Changing a minibinder against a DUF192 domain-containing protein

The target is a DUF192 domain-containing protein from Parasutterella.

Target sequence: MKKTSIALLSALWFSGLCQAADFVTLQFGNKTIKAEVAISAAERQKGLMFRTSMAKDHGMLFIMDGEESACMWMKNTKIPLSVAFIDAFGKIINIEDMEPETTDIHCSRAPAKYALEMNKGWFGALDPAKQYEVKGLPLKSVLTY

Starting binder sequence: RYLSFDDPAMIEELRERMKKLKNPALRERAEEVYRRFQEAEEEGNVREANRLFVELIRILNKQ

The two are predicted to dock like this:
């Protein structure tokens, strides 16, 4: 077995490259957050269901396969959330507040590459007069190796 | 959590909501959009099917 094959098998499988939670750091101007990543279909469908709390500056970043109209709901979701739909350039398309355990469906107003869920009201701390370009948004291929 | 038209349970949920629409004009529009969605699916036109899925949701979100 060549050393390149060993590096593929031994170092990458469990050696801290893919720790207990895949997360990214995102920046909104001077504010930063940590986001758990939902990249597979199963992860996106589960989302933040059944969780009872989330740290103030933590969230979940949903990564779509391409740019597409995206919809969400709060079935089985106990934490009050806000979602920002974000295009491939990192620009926020629209923000929706979502109530726990509801089945109202919330959709992006234009094709989105990402959706970011935060505790409800988190985006209200942003300056509404600014056009934020969200920094740190990963490409799907970088996260999957 | 994210919603997809390839989830049969979601499709059934939308159909149940269509039946509960009280405004006849919205119901007629929703049925037309649903029919076009089924046609797009059958043709393998995934982009159009997704657009119509989202359009159906927007109709159902109206009063």
């Amino acid at each position: 077995m060549k050393k390149t094959s060993i590096a593929l098998l031994s170092a990458l499988w469990f050696s801290g490259l893919c720790q207990a939670a895949d997360f990214v750091t995102l920046q909104f101007g001077n504010k930063t957050i940590k986001a758990e990543v939902a990249i597979s279909a199963a992860e996106r469908q589960k989302g933040l269901m059944f969780r009872t709390s989330m740290a103030k500056d933590h969230g979940m970043l949903f990564i779509m396969d391409g740019e597409e109209s995206a919809c969400m709901w709060m079935k089985n979701t106990k934490i009050p959330l806000s979602v920002a739909f974000i295009d491939a350039f990192g620009k926020i398309i629209n923000i929706e507040d979502m109530e726990p355990e509801t089945t109202d469906i919330h959709c992006s107003r234009a094709p989105a590459k990402y959706a970011l869920e935060m505790n409800k009201g988190w985006f209200g701390a942003l300056d509404p007069a600014k056009q934020y370009e969200v920094k740190g948004l990963p490409l799907k291929s970088v996260l999957t190796y | 959590r994210y919603l997809s038209f390839d989830d049969p349970a979601m499709i059934e949920e939308l159909r149940e909501r269509m039946k509960k629409l009280k405004n006849p004009a919205l119901r007629e529009r929703a049925e037309e959009v649903y029919r076009r969605f089924q046609e797009a699916e059958e043709e393998g036109n995934v982009r159009e099917a997704n657009r119509l899925f989202v359009e159906l949701i927007r109709i159902l979100n109206k009063q």

All structures and binding outcomes here are computed predictions, and none has been tested by experiment.

Would L14A, I57V and R58Q strengthen the starting binder's grip on the target?

Result: No, predicted binding stays roughly where it was, and the changes are dropped. In the binder's third helix, the shorter Val57 keeps the target's Ile105 and Cys107 but loses Cys71, and Gln58 gives up a hydrogen bond to the target's Ser108 backbone. Position 14, in the first helix, only grazes the target either way. New contacts from the binder's Ala9 and Met10 may offset the losses.

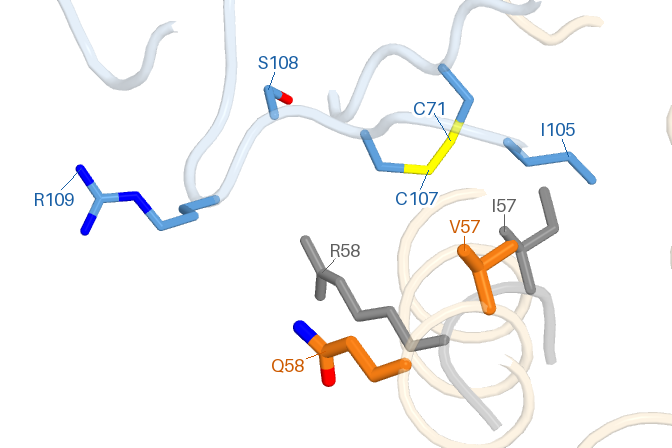
I57V and R58Q near the target's Cys71, Ile105, Cys107 and Ser108, with old side chains gray, new ones orange and target residues blue. Only one of the repeated predictions is pictured each time, with dashes for its possible hydrogen bonds; the text follows the consensus of the predictions, so the two can differ.

Do M10Y and I57L make the association less stable?

Result: Yes, it is predicted to be far less stable, so the starting design stays. The model cannot place this variant reliably on the target. The binder's Met10, in the first helix, lay against the target's Trp73, and a bulky, rigid tyrosine may not fit there, though this pair cannot separate the two changes.

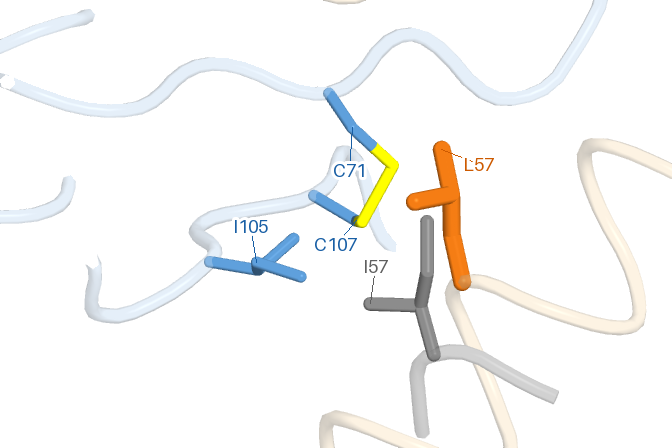
I57L beside the target's Cys71, Ile105 and Cys107.

Following Y2L, how does the binder compare with the best design so far?

Result: It is predicted to bind better, and Y2L is carried forward. In the binder's opening loop, Leu2 keeps the backbone hydrogen bond to the target's Arg44 and still nestles against Arg44, Met64 and Met72. Tyrosine's contacts with the target's Phe62 and Ala70 go, as does its hydrogen bond to Glu68. A flexible aliphatic side chain may simply fit better between the methionines.

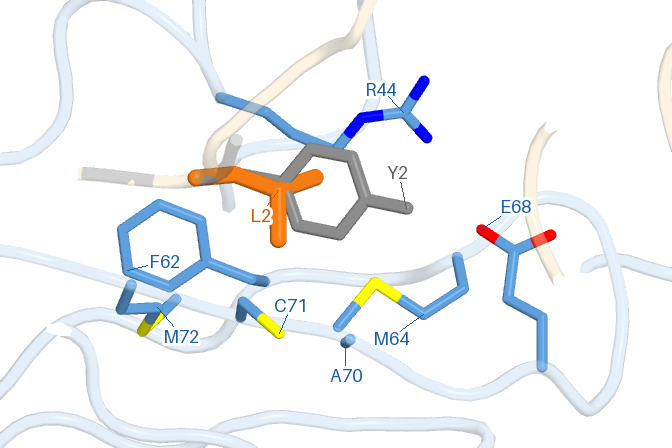
Y2L among the target's Arg44, Phe62, Met64, Glu68 and Met72.

Do E13D and N50S push affinity up or down?

Result: Down, by prediction, and neither is kept. Asp13, in the binder's first helix, still meets the target's Trp73. In the third helix, Ser50 loses asparagine's hydrogen bond to the target's Ser69 backbone, and Val54 leaves the target's Cys71. Serine may be too short to secure this part of the helix.

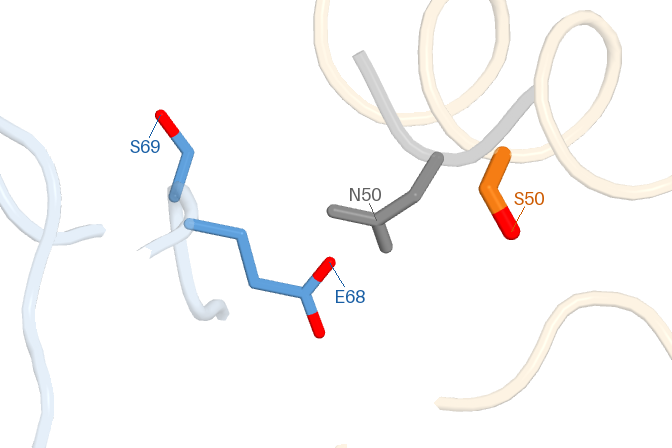
N50S beside the target's Glu68 and Ser69.

Would R1K and R17Q tighten the binder's hold?

Result: No, the predicted hold weakens, and both are discarded. Lys1 reproduces arginine's contacts with the target's Gln45, Met49 and Trp73. Gln17, in the first helix, loses the hydrogen bonds to the side chain and backbone of the target's Thr103, and several third-helix contacts also disappear. Position 17 is therefore the likelier cause.

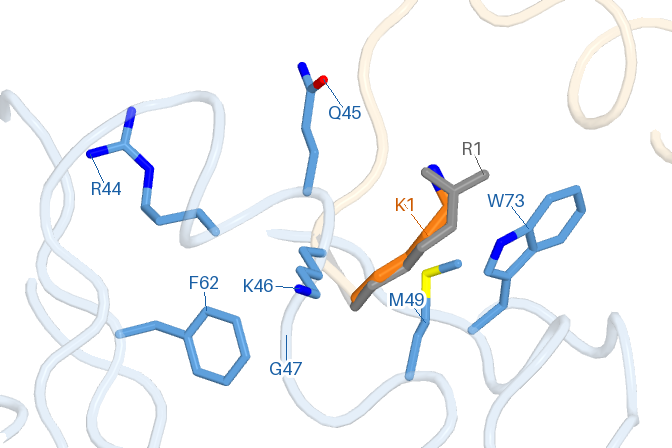
R1K beside the target's Gln45, Met49 and Trp73.

Do A9E and M10V destabilize the complex?

Result: No, the modelled complex becomes far more stable, and both changes join the best design so far. In the binder's first helix, Ala9 had no lasting contact, whereas Glu9 forms a salt bridge with the target's Lys75. The compact Val10 still rests against the target's Trp73, and the binder's Leu2 now reaches the target's Phe62. Charge pairing plausibly helps, but neither change is tested alone.

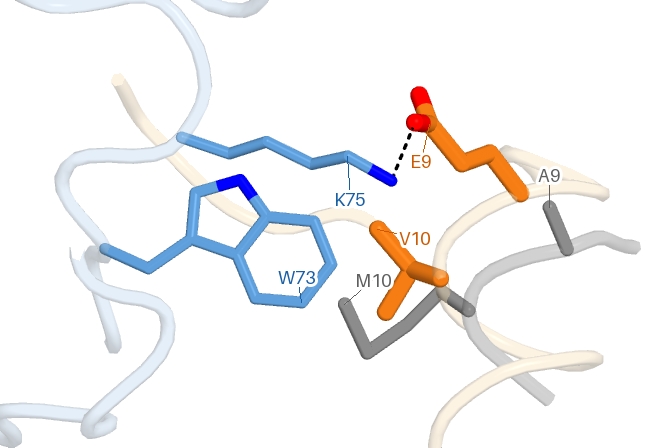
A9E and M10V beside the target's Trp73 and Lys75.

With V10Y and R17I, how does binding compare with the best design so far?

Result: It is predicted to be far worse, and the variant is set aside. Again, tyrosine at binder position 10 comes with no dependable placement, suggesting limited room beside the target's Trp73. Isoleucine also cannot supply the hydrogen bonds that the binder's Arg17 made to the target's Thr103, so both changes may contribute.

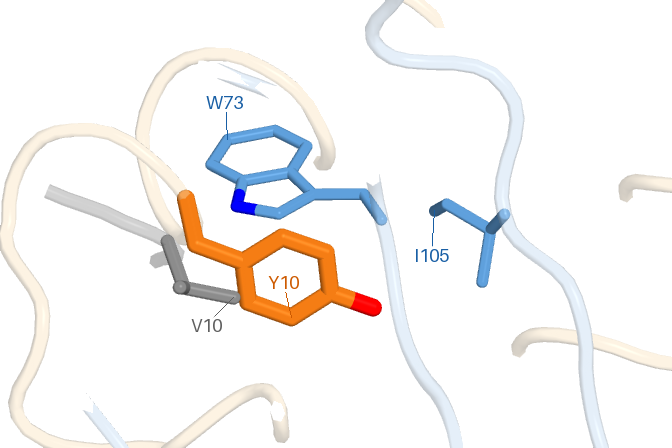
V10Y near the target's Trp73 and Ile105.

Which way do L14I and N61V move affinity?

Result: Down in the prediction, so neither stays. The binder's Asn61, late in the third helix, donated a hydrogen bond to the target's Ile105 backbone, which valine's side chain cannot do. Ile14 loses only a faint touch on the same target residue, so the missing hydrogen bond seems the larger cost.

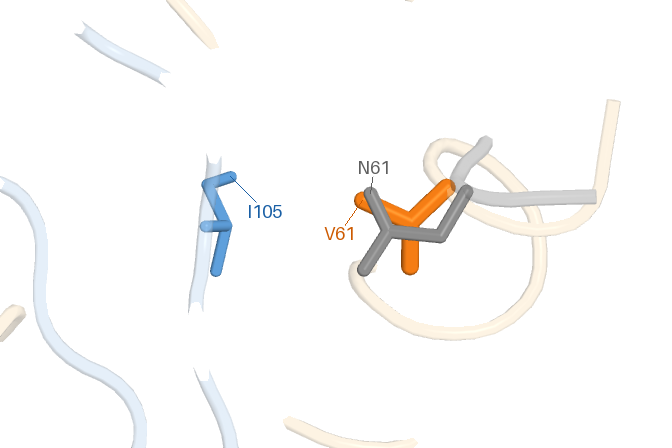
N61V beside the target's Ile105.

Would R1G and R17Q improve the grip?

Result: No, the computed grip is weaker, and the pair is rejected. Gly1 retains the backbone hydrogen bond to the target's Trp73 but sheds arginine's side-chain contacts with Gln45, Met49 and Trp73. Gln17 again loses the hydrogen bonds to the target's Thr103, and a new one from the binder's Glu13 apparently does not compensate. Either change could be responsible.

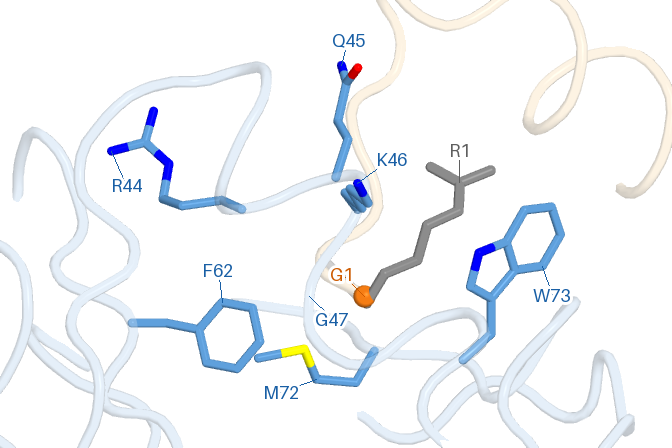
R1G near the target's Gln45 and Trp73.

Do L2A, D6N and L14F make the association less stable?

Result: Yes, predicted stability falls, and the best design so far stands. In the binder's opening loop, Ala2 no longer reaches the target's Phe62 or Met64, and Asn6 loses a hydrogen bond to the target's Gln45. Phe14 gains contact with the target's Ile105, but the binder's Val54 and Arg58 lose theirs. An underfilled hydrophobic site at position 2 is one plausible cause.

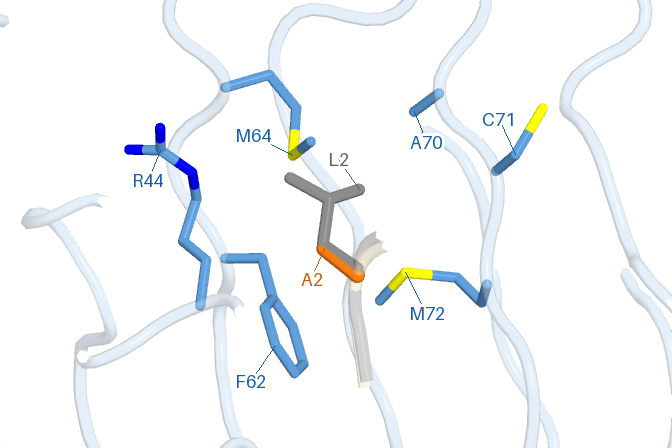
L2A among the target's Arg44, Phe62, Met64 and Met72.

Following L2I and R47K, how does the binder compare?

Result: It is predicted to bind comparably, so Leu2 and Arg47 remain. Ile2 meets the same target residues as leucine, namely Arg44, Phe62, Met64 and Met72, suggesting that either branching pattern fits. Binder position 47, in the third helix, makes no consistent contact before or after.

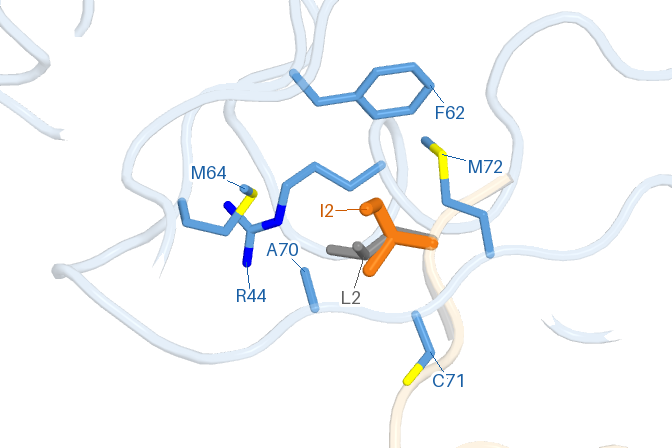
L2I among the target's Arg44, Phe62, Met64 and Met72.

Do L2Q and R17M raise or lower affinity?

Result: They lower predicted affinity sharply and are dropped. Gln2 adds a hydrogen bond to the target's Arg44 but loses Phe62 and puts a polar amide among the target's methionines. Met17 cannot reproduce arginine's hydrogen bonds to the target's Thr103. Each change may mismatch its site, one too polar and the other too nonpolar.

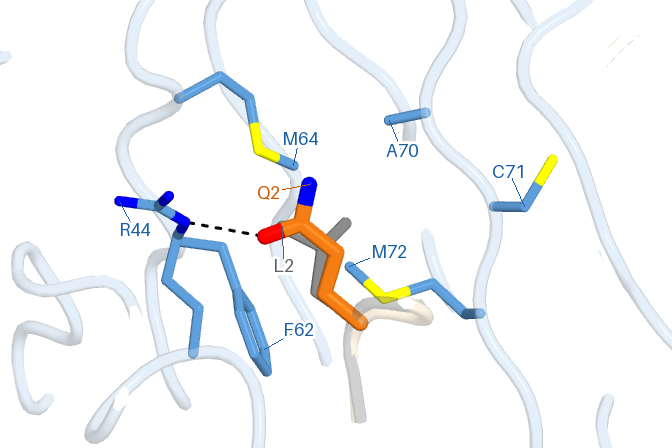
L2Q among the target's Arg44, Phe62, Met64 and Met72.

Would L3I, E9R and N61Q strengthen binding?

Result: No, binding is expected to weaken, and none is kept. In the opening loop, Ile3 holds the backbone hydrogen bond to the target's Cys71 and stays against Trp73 and Ile105, but loses Met72. Arg9 breaks the salt bridge by offering the target's Lys75 a like charge. Gln61 preserves the hydrogen bond to the target's Ile105, so the other two changes look more suspect.

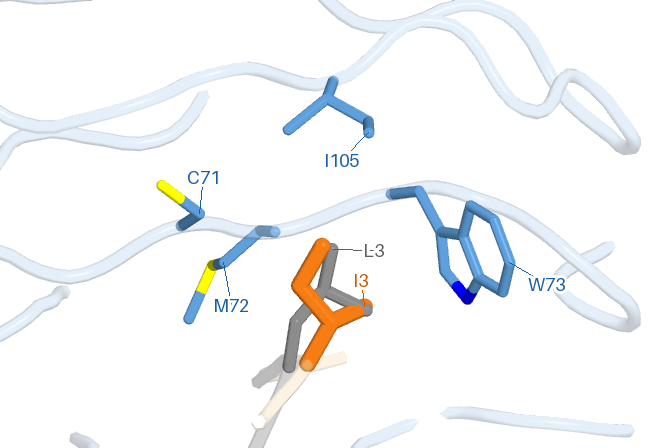
L3I beside the target's Cys71, Met72, Trp73 and Ile105.

Does R17A make the complex less stable?

Result: Yes, far less stable in the prediction, so Arg17 stays. Alanine removes the hydrogen bonds to the target's Thr103, and although the binder's Glu13 bonds to that residue instead, the loss is large. This lone change shows that Arg17 matters, probably through its reach and hydrogen-bond donors, and fits the earlier declines when it was replaced.

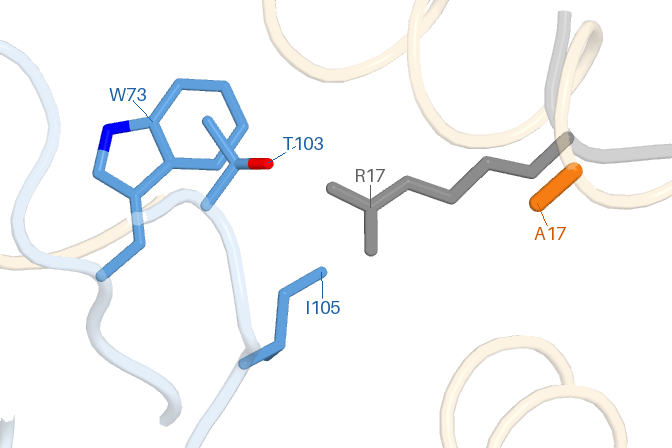
R17A near the target's Trp73, Thr103 and Ile105.

After R1H, E9Y and I57L, how does the binder compare with the best design so far?

Result: It is predicted to bind worse, and the changes are discarded. His1 adds contacts with the target's Lys46 and Lys75 and a hydrogen bond to Trp73, but Tyr9 forfeits the salt bridge to Lys75, which may outweigh them. Leu57 keeps the target's Cys71 and Ile105, pointing to Tyr10 as the greater problem in the earlier M10Y and I57L variant.

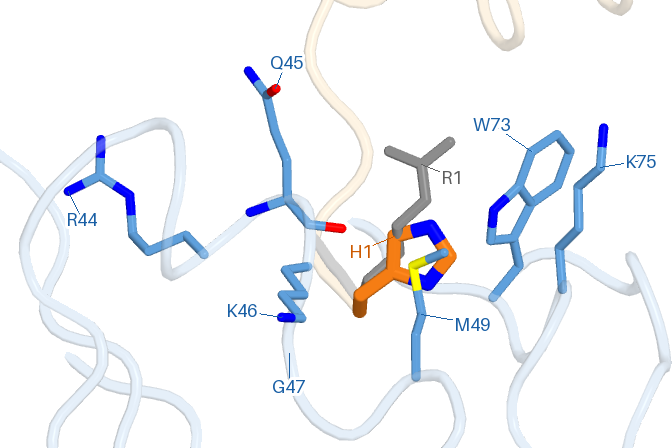
R1H beside the target's Gln45, Lys46, Trp73 and Lys75.

Does E13K push affinity up or down?

Result: Down, as modelled, so Glu13 stays. Lys13 still lies against the target's Trp73 and gains a hydrogen bond to Thr103, but the binder's Arg17 loses its own bonds to that threonine. A positive charge one helical turn away may repel or displace the arginine.

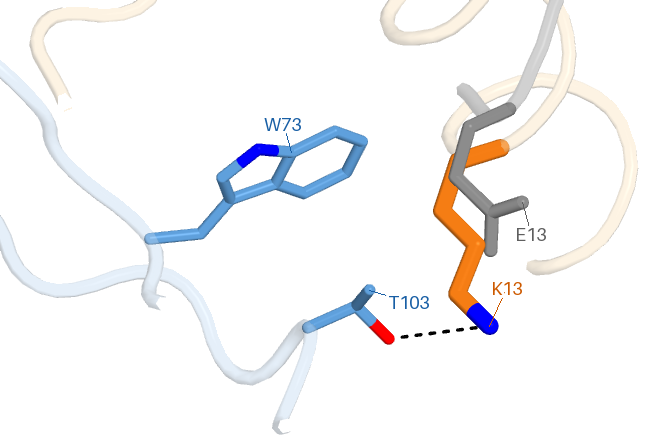
E13K beside the target's Trp73 and Thr103.

Would R1G, D7N and N50H strengthen the grip?

Result: Yes, predicted binding strengthens, and all three are carried forward. His50 keeps the hydrogen bond to the target's Ser69 backbone and also lies against and hydrogen-bonds to Glu68. Asn7, in the opening loop, just brushes the target's Gln45, while Gly1 keeps only its backbone bond to Trp73. Some contacts with the target's Gln45, Phe62 and Lys75 fade. His50 is a plausible source of the gain, though it is not isolated. The result also points to R17Q as the trouble in the earlier Gly1 variant.

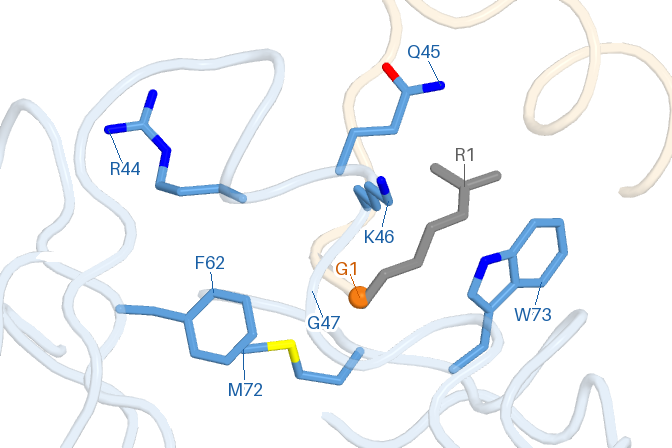
R1G near the target's Arg44, Gln45 and Trp73.

The best design overall carries R1G, Y2L, D7N, A9E, M10V and N50H. It has a confidently modelled interface and is predicted to bind far better than the start.

Final binder sequence: GLLSFDNPEVIEELRERMKKLKNPALRERAEEVYRRFQEAEEEGNVREAHRLFVELIRILNKQ

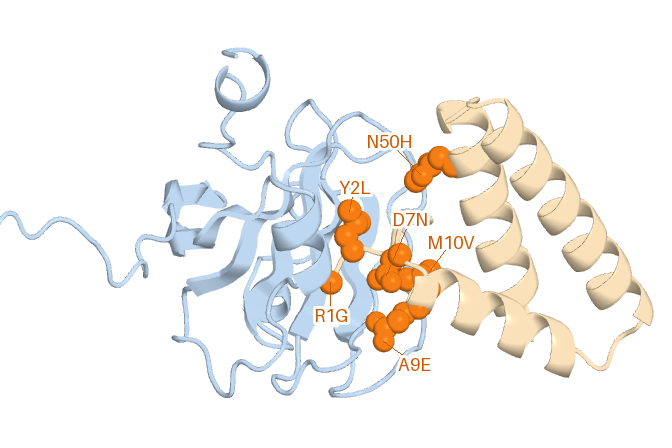
The whole final complex, with the target pale blue, the binder pale orange and side chains that differ from the start as orange spheres.

For this target, the predictions favor an opening loop whose backbone hydrogen-bonds to the target's Trp73, Arg44 and Cys71. Binder position 1 can do without a side chain, position 2 suits leucine or isoleucine against the target's methionines, and Leu3 covers the target's Cys71, Met72, Trp73 and Ile105.

In the binder's first helix, they favor Glu9 opposite the target's Lys75, a compact hydrophobic residue at 10, Glu13 beside the target's Trp73, and especially Arg17 reaching the target's Thr103. In the third helix, they favor His50 at the target's Glu68 and Ser69, an aliphatic residue at 57, and an amide at 61 for the target's Ile105 backbone.

They argue against replacing Arg17 or putting lysine at 13. On less direct evidence from combined changes, they also disfavor tyrosine at 10, alanine or glutamine at 2, serine at 50, valine at 61 and losing the negative charge at 9.